Client: My target is an ABM domain-containing protein from a Myxococcales bacterium: MMIVATMKVKRSELEAFRSFEGLAARIMQRHGGALERAVFVDSGEGDWVREVHLVRFDDAAAFERYREDQELKSHAALRERCVLETEVLVGDEVDYYSSSIGSGSGNTAS

The starting design is a 76-residue minibinder: QNFVSYYDENASLEELKQRLAEVQEDIRNLKRAMERFIEKNGADHKEEIAAYQESLASLKELAQELQQLIEKKEQQ

Here is the predicted structure of the unmutated complex.
Amino acid sequence: MMIVATMKVKRSELEAFRSFEGLAARIMQRHGGALERAVFVDSGEGDWVREVHLVRFDDAAAFERYREDQELKSHAALRERCVLETEVLVGDEVDYYSSSIGSGSGNTAS
Amino acid sequence: QNFVSYYDENASLEELKQRLAEVQEDIRNLKRAMERFIEKNGADHKEEIAAYQESLASLKELAQELQQLIEKKEQQ
């Protein structure tokens, strides 16, 4: 199960956002989730940026347990200050392009 | 207020110590982020600073609970 999360973030709050996402990444691991890819997108102008996260969970129940995690919820105020928009798409990984995506490469945590 | 969940009841002593180390690192990182925010934006951004402080308080409470669990297991 793959989650595509797109966040529009106030540029002035990017440190707060990354602090929250660091906390969230540790919590999602407790529920069998993994942040596999994070992409920073900056148009160069304006008061906002985007960040796109690819997250894997074993199933929908694991993702729901993560969303309802009380430790995660304790940091909601930190997130609400920095995130202008969120879009969450639930899908599946496709393998039509597997030779192009780089099979066998593990994503190292950072 | 009881933010410790999966690890509290079934975790080994080593898992609890690792979790405590992670929480302590998170506290340090969040304090540094708050300090940089205040340096850049000023201390009059009360709501933004309060959000950092609320998260720090939650992490410190969690660290304290983990410390207590570790002490209990070490006495067994």

How does it sit?

Consultant: Mainly with its second and third helices against a helical face of the target. Binder L30, Y52 and L59 cover a nonpolar patch formed by target A16, L23 and L78, while binder S55 hydrogen-bonds to target H75. Binder D26 and R36 form salt bridges with target R26 and E15, respectively. All structures and outcomes here are computed, not measured.

Client: How does the first step, F37L, affect the predicted favourability of binding?

Consultant: It is about the same. F37, on helix 2, only grazes target E13, and leucine makes no lasting contact, so there seems little to lose. The starting design remains the template, the best so far, on which each change is made.

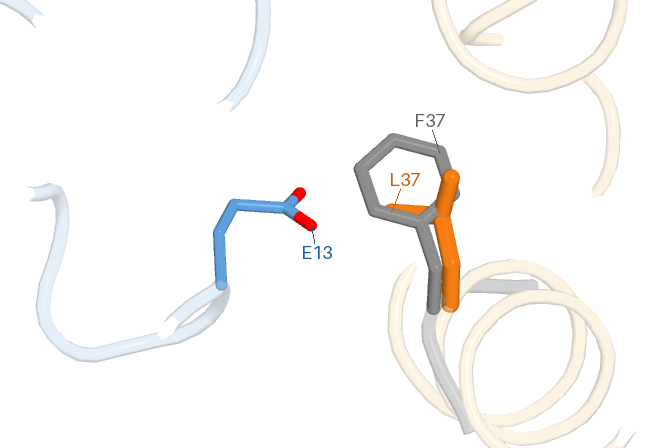
F37L near target E13, with the old side chain gray, the new one orange and the target blue. In every panel, a dashed line is a polar contact in that particular model; the description keeps to bonds found in a majority of the models.

Client: Explain what F3L does to binding.

Consultant: It enhances predicted binding and enters the template. In the binder's N-terminal loop, leucine rests against target Q70 and E71 just as phenylalanine does, and binder Y7 gains a hydrogen bond to target R30. The smaller side chain may let this segment settle better.

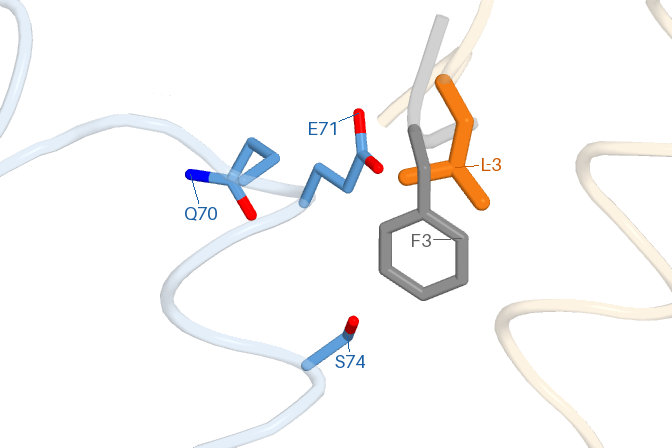
F3L beside target Q70, E71 and S74.

Client: Summarise the consequence of K40E.

Consultant: Reduced binding is predicted, so it is dropped. Neither residue at this helix 2 position holds a target contact. The charge reversal might matter at longer range, but the contacts offer no explanation.

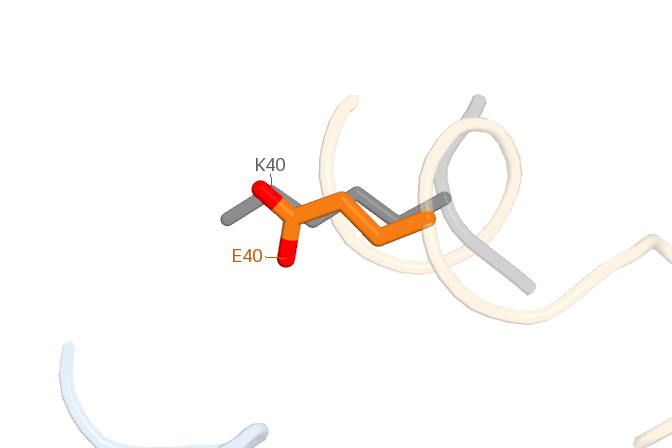
K40E, with no target residue close enough to draw.

Client: Is R36Q a gain, a loss or neutral?

Consultant: A predicted loss. On helix 2, arginine forms a salt bridge with target E15, which uncharged glutamine merely brushes. Losing that charge pair is the likely cost, and R36 stays.

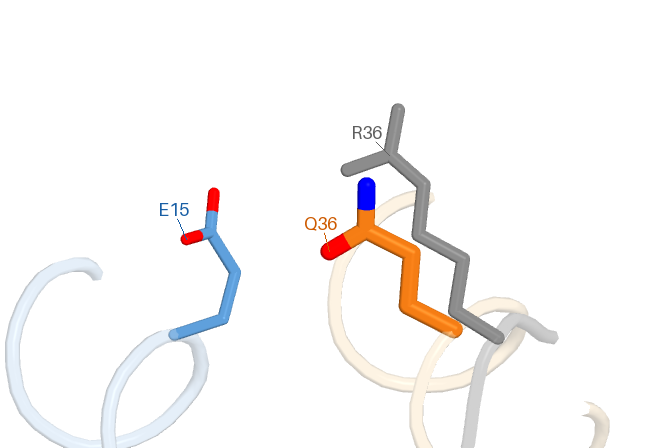
R36Q beside target E15.

Client: Is S55A expected to bind less well than the template?

Consultant: Yes, far less well. S55, on helix 3, hydrogen-bonds to target H75 and nestles against H75 and L78. With alanine, the model cannot place the binder reliably. Only a hydroxyl is removed, which suggests that its hydrogen bond anchors the interface.

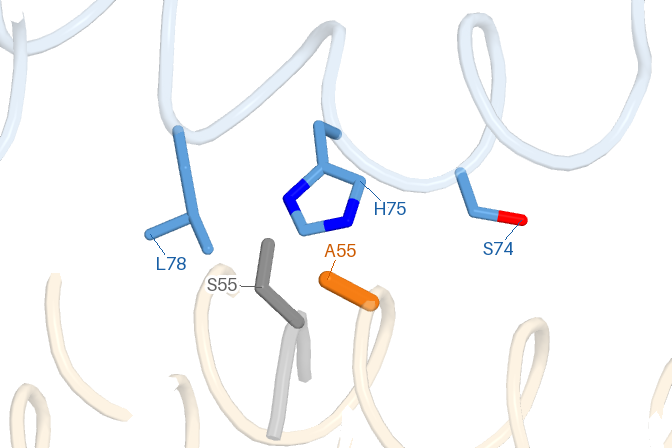
S55A among target S74, H75 and L78.

Client: Could L3I/L30Q give a tighter hold?

Consultant: No, the predicted hold is much looser, with no dependable docking. In the template, loop residue L3 meets target Q70 and E71, and L30 on helix 2 covers target L78. A polar amide may suit that leucine poorly, but the changes come together, so neither can be blamed alone.

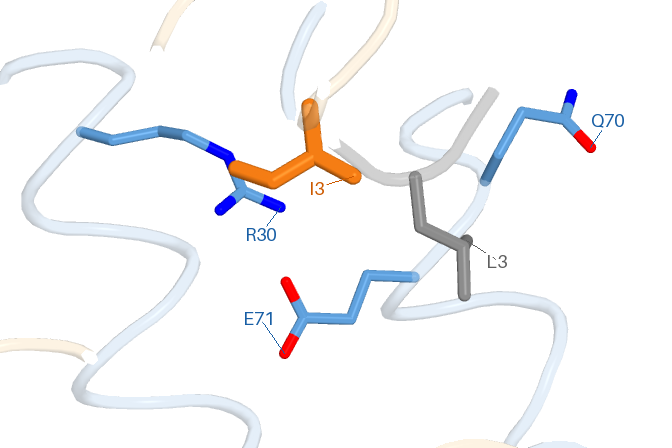
L3I, laid onto the earlier pose, near target R30, Q70 and E71.

Client: How does N2S/Y6F affect the favourability of binding?

Consultant: The prediction hardly moves, so the template stands. Loop position 2 has no steady partner either way. On helix 1, phenylalanine leans on target R30 as tyrosine does, so the hydroxyl looks dispensable. The salt bridges from binder R19 to target E71 and binder E22 to target R26 disappear without evident net cost.

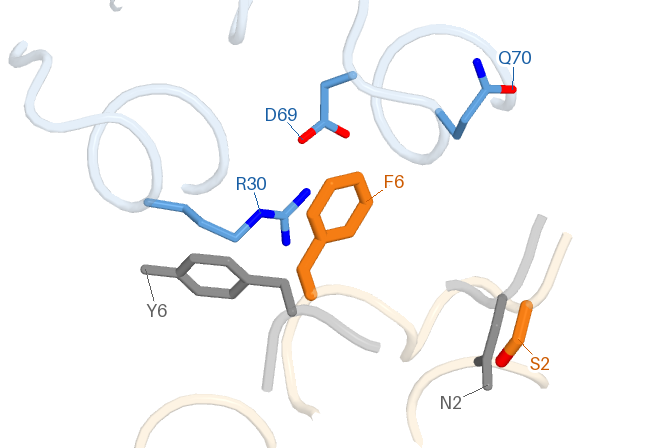
N2S/Y6F near target R30, D69 and Q70.

Client: What does L62M do to binding?

Consultant: It impairs predicted binding, so L62 stays. Both side chains lie against target E71 from helix 3, but their surroundings shift. Binder Y6 moves from target R30 to E71, L3 loses E71, and Y7 loses its hydrogen bond to R30. The longer, more flexible methionine may unsettle the binder's N-terminal segment.

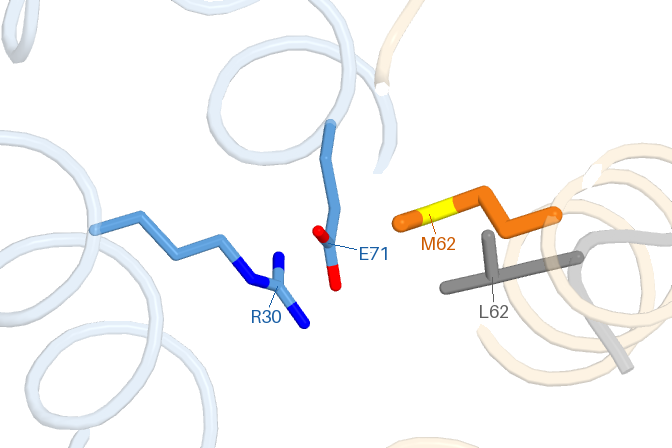
L62M near target R30 and E71.

Client: What is the consequence of Y7E?

Consultant: Enhanced binding is predicted, and it joins the template. The contacts don't readily explain it: this helix 1 position gives up its hydrogen bond to target R30, and glutamate finds no stable partner. Binder R19 now packs against R30, while Y6 leaves R30 and L3 leaves target E71. Extra negative charge might suit this arginine-bearing part of the target.

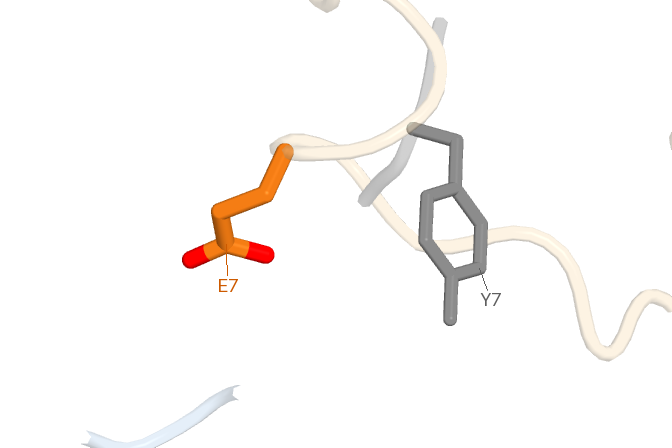
Y7E, with the old binder laid onto the new pose and no target residue close enough to draw.

Client: Would you label D26E a gain, a loss or neutral?

Consultant: Neutral in the prediction, so D26 stays. From helix 2, either acid touches target L23 and R26 and forms a salt bridge with R26, suggesting that charge matters more than length. Elsewhere, binder A33 reaches target A16 and Y52 hydrogen-bonds to target E13, while R19 parts from target R30 and E71.

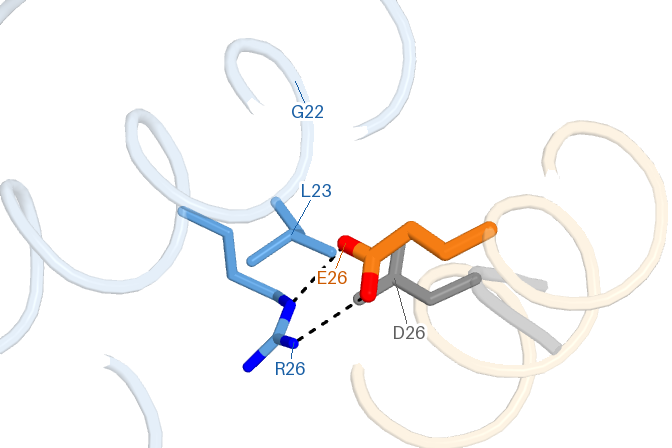
D26E beside target G22, L23 and R26.

Client: Is L30A/F37M expected to bind less well than the template?

Consultant: Yes, by a wide margin, and no convincing complex emerges. Both sit on helix 2, where L30 now only skims target S19 and L78, and F37 grazes target E13. Since position 37 tolerates leucine, I suspect L30A, perhaps through lost support for the binder's own helices, but it is not isolated.

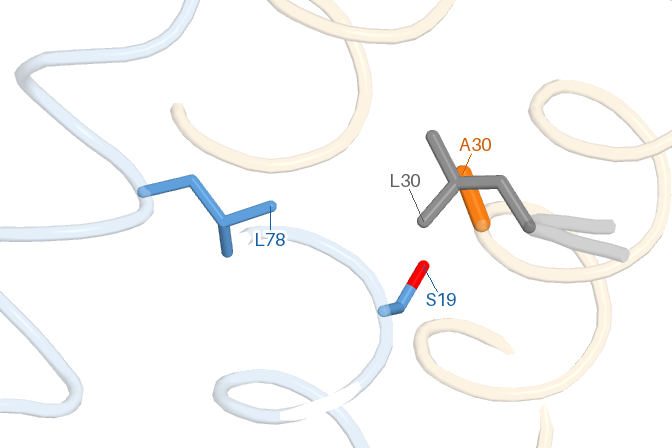
L30A beside target S19 and L78.

Client: Could Y52V tighten the hold?

Consultant: No, a far looser hold is predicted, and the binder's placement becomes uncertain. From helix 3, the tyrosine lies across target A16 and L78. Valine is nonpolar too, but probably too short to cover that patch, and its branched shape is less suited to a helix.

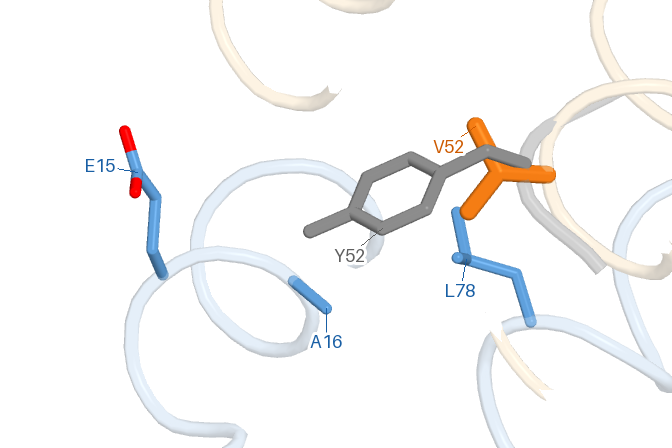
Y52V, laid onto the earlier pose, near target E15, A16 and L78.

Client: How does S5D/Y52K affect the favourability of binding?

Consultant: It falls sharply in the prediction, leaving no trustworthy pose. Loop residue S5 has only a glancing contact with target R30, whereas Y52 covers target A16 and L78. Replacing that ring with a charged chain is the likelier cause, given Y52V, though S5D may contribute.

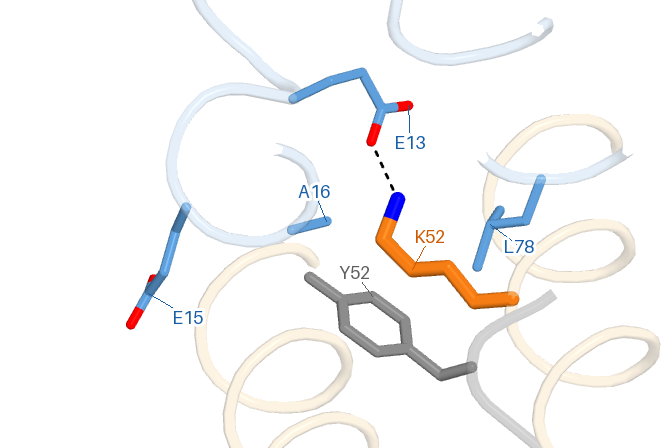
Y52K near target E13, E15, A16 and L78.

Client: Explain the effect of L3Y/H45G.

Consultant: It leaves predicted binding about unchanged and is not kept. In the N-terminal loop, tyrosine packs against target Q70, E71 and S74, which leucine only brushes in this template. Position 45, in the loop before helix 3, stays clear of the target. The fuller contact brings no net benefit, although the two changes could offset each other.

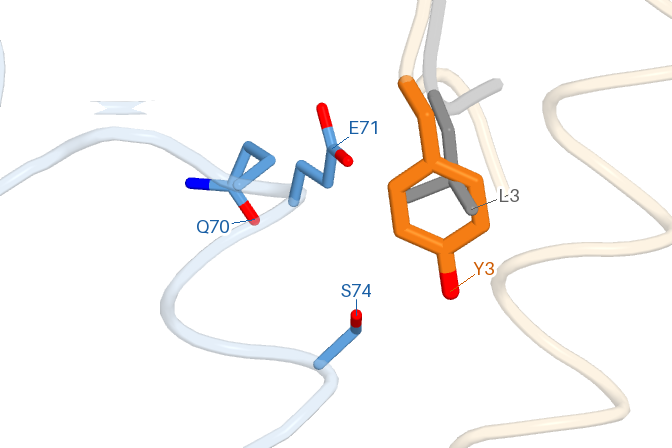
L3Y beside target Q70, E71 and S74.

Client: Summarise the consequence of Y52R.

Consultant: Reduced predicted binding, though less drastically than with valine. Arginine trades the ring's packing on target A16 and L78 for a salt bridge with target E13. Binder A33 reaches A16, but binder R19, E22 and D26 lose contacts with target R30, R26 and L23, respectively. The new charge pair apparently cannot replace the ring, so Y52 stays.

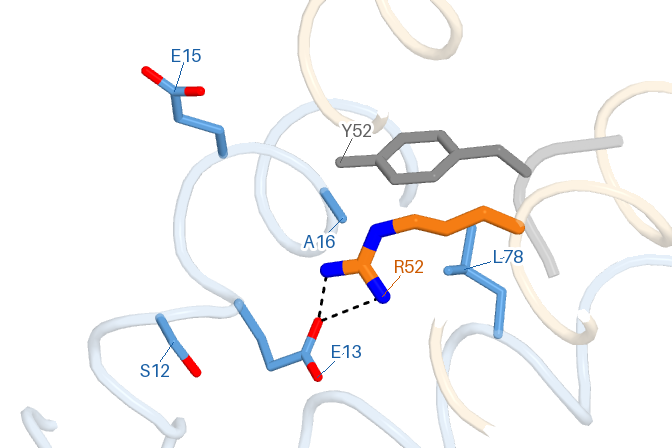
Y52R near target S12, E13, E15, A16 and L78.

Client: Is R19H/F37Y a gain, a loss or neutral?

Consultant: A predicted gain, and both helix 2 changes enter the template. R19 has a salt bridge with target E71 but presses its positive charge against target R30. Histidine gives up the bridge, keeps the packing and hydrogen-bonds to R30. Tyrosine at 37, like phenylalanine, only grazes target E13. Binder L3 gains packing with target Q70 and S58 a hydrogen bond to target S74, while E22 loses target R26. Relief of charge repulsion is plausible, but neither change is isolated.

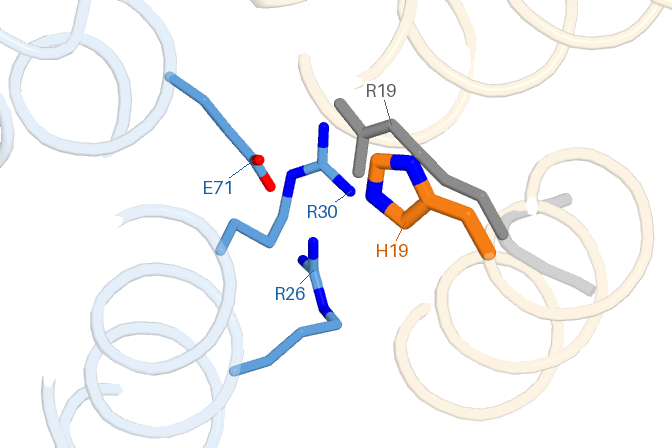
R19H near target R26, R30 and E71.

Client: Which design is best overall?

Consultant: The one carrying F3L/Y7E/R19H/F37Y: QNLVSYEDENASLEELKQHLAEVQEDIRNLKRAMERYIEKNGADHKEEIAAYQESLASLKELAQELQQLIEKKEQQ

It is predicted to bind far better than the start, with a confidently modelled interface. Target R30 now has hydrogen bonds with binder S5 and H19 and a salt bridge with binder D8.

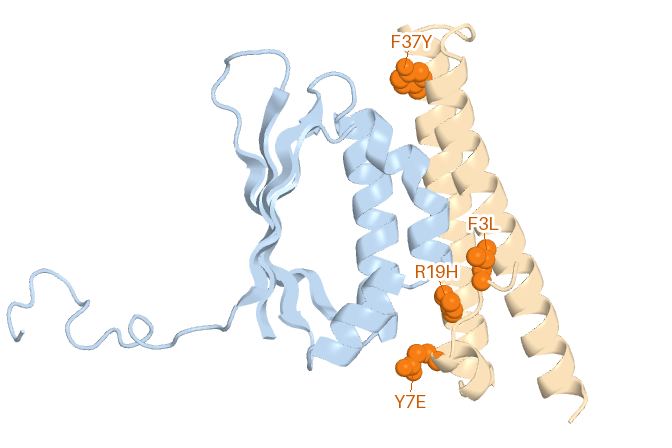
The final complex, with the target pale blue, the binder pale orange and side chains that differ from the start as orange spheres.

Client: So what does this target want from a binder?

Consultant: The predictions favor two anchors on helix 3: tyrosine at 52 over target A16 and L78, and the serine hydroxyl at 55 for target H75. They favor arginine at 36 opposite target E15, and accept either acid at 26 opposite target R26. Leucine beats phenylalanine at 3 and methionine at 62. Less certainly, they favor keeping L30 and placing hydrogen-bonding or acidic groups around target R30. Positions 6 and 37 look tolerant. Avoid small or positively charged replacements for Y52, removing the S55 hydroxyl, neutralising R36 and reversing the charge of K40.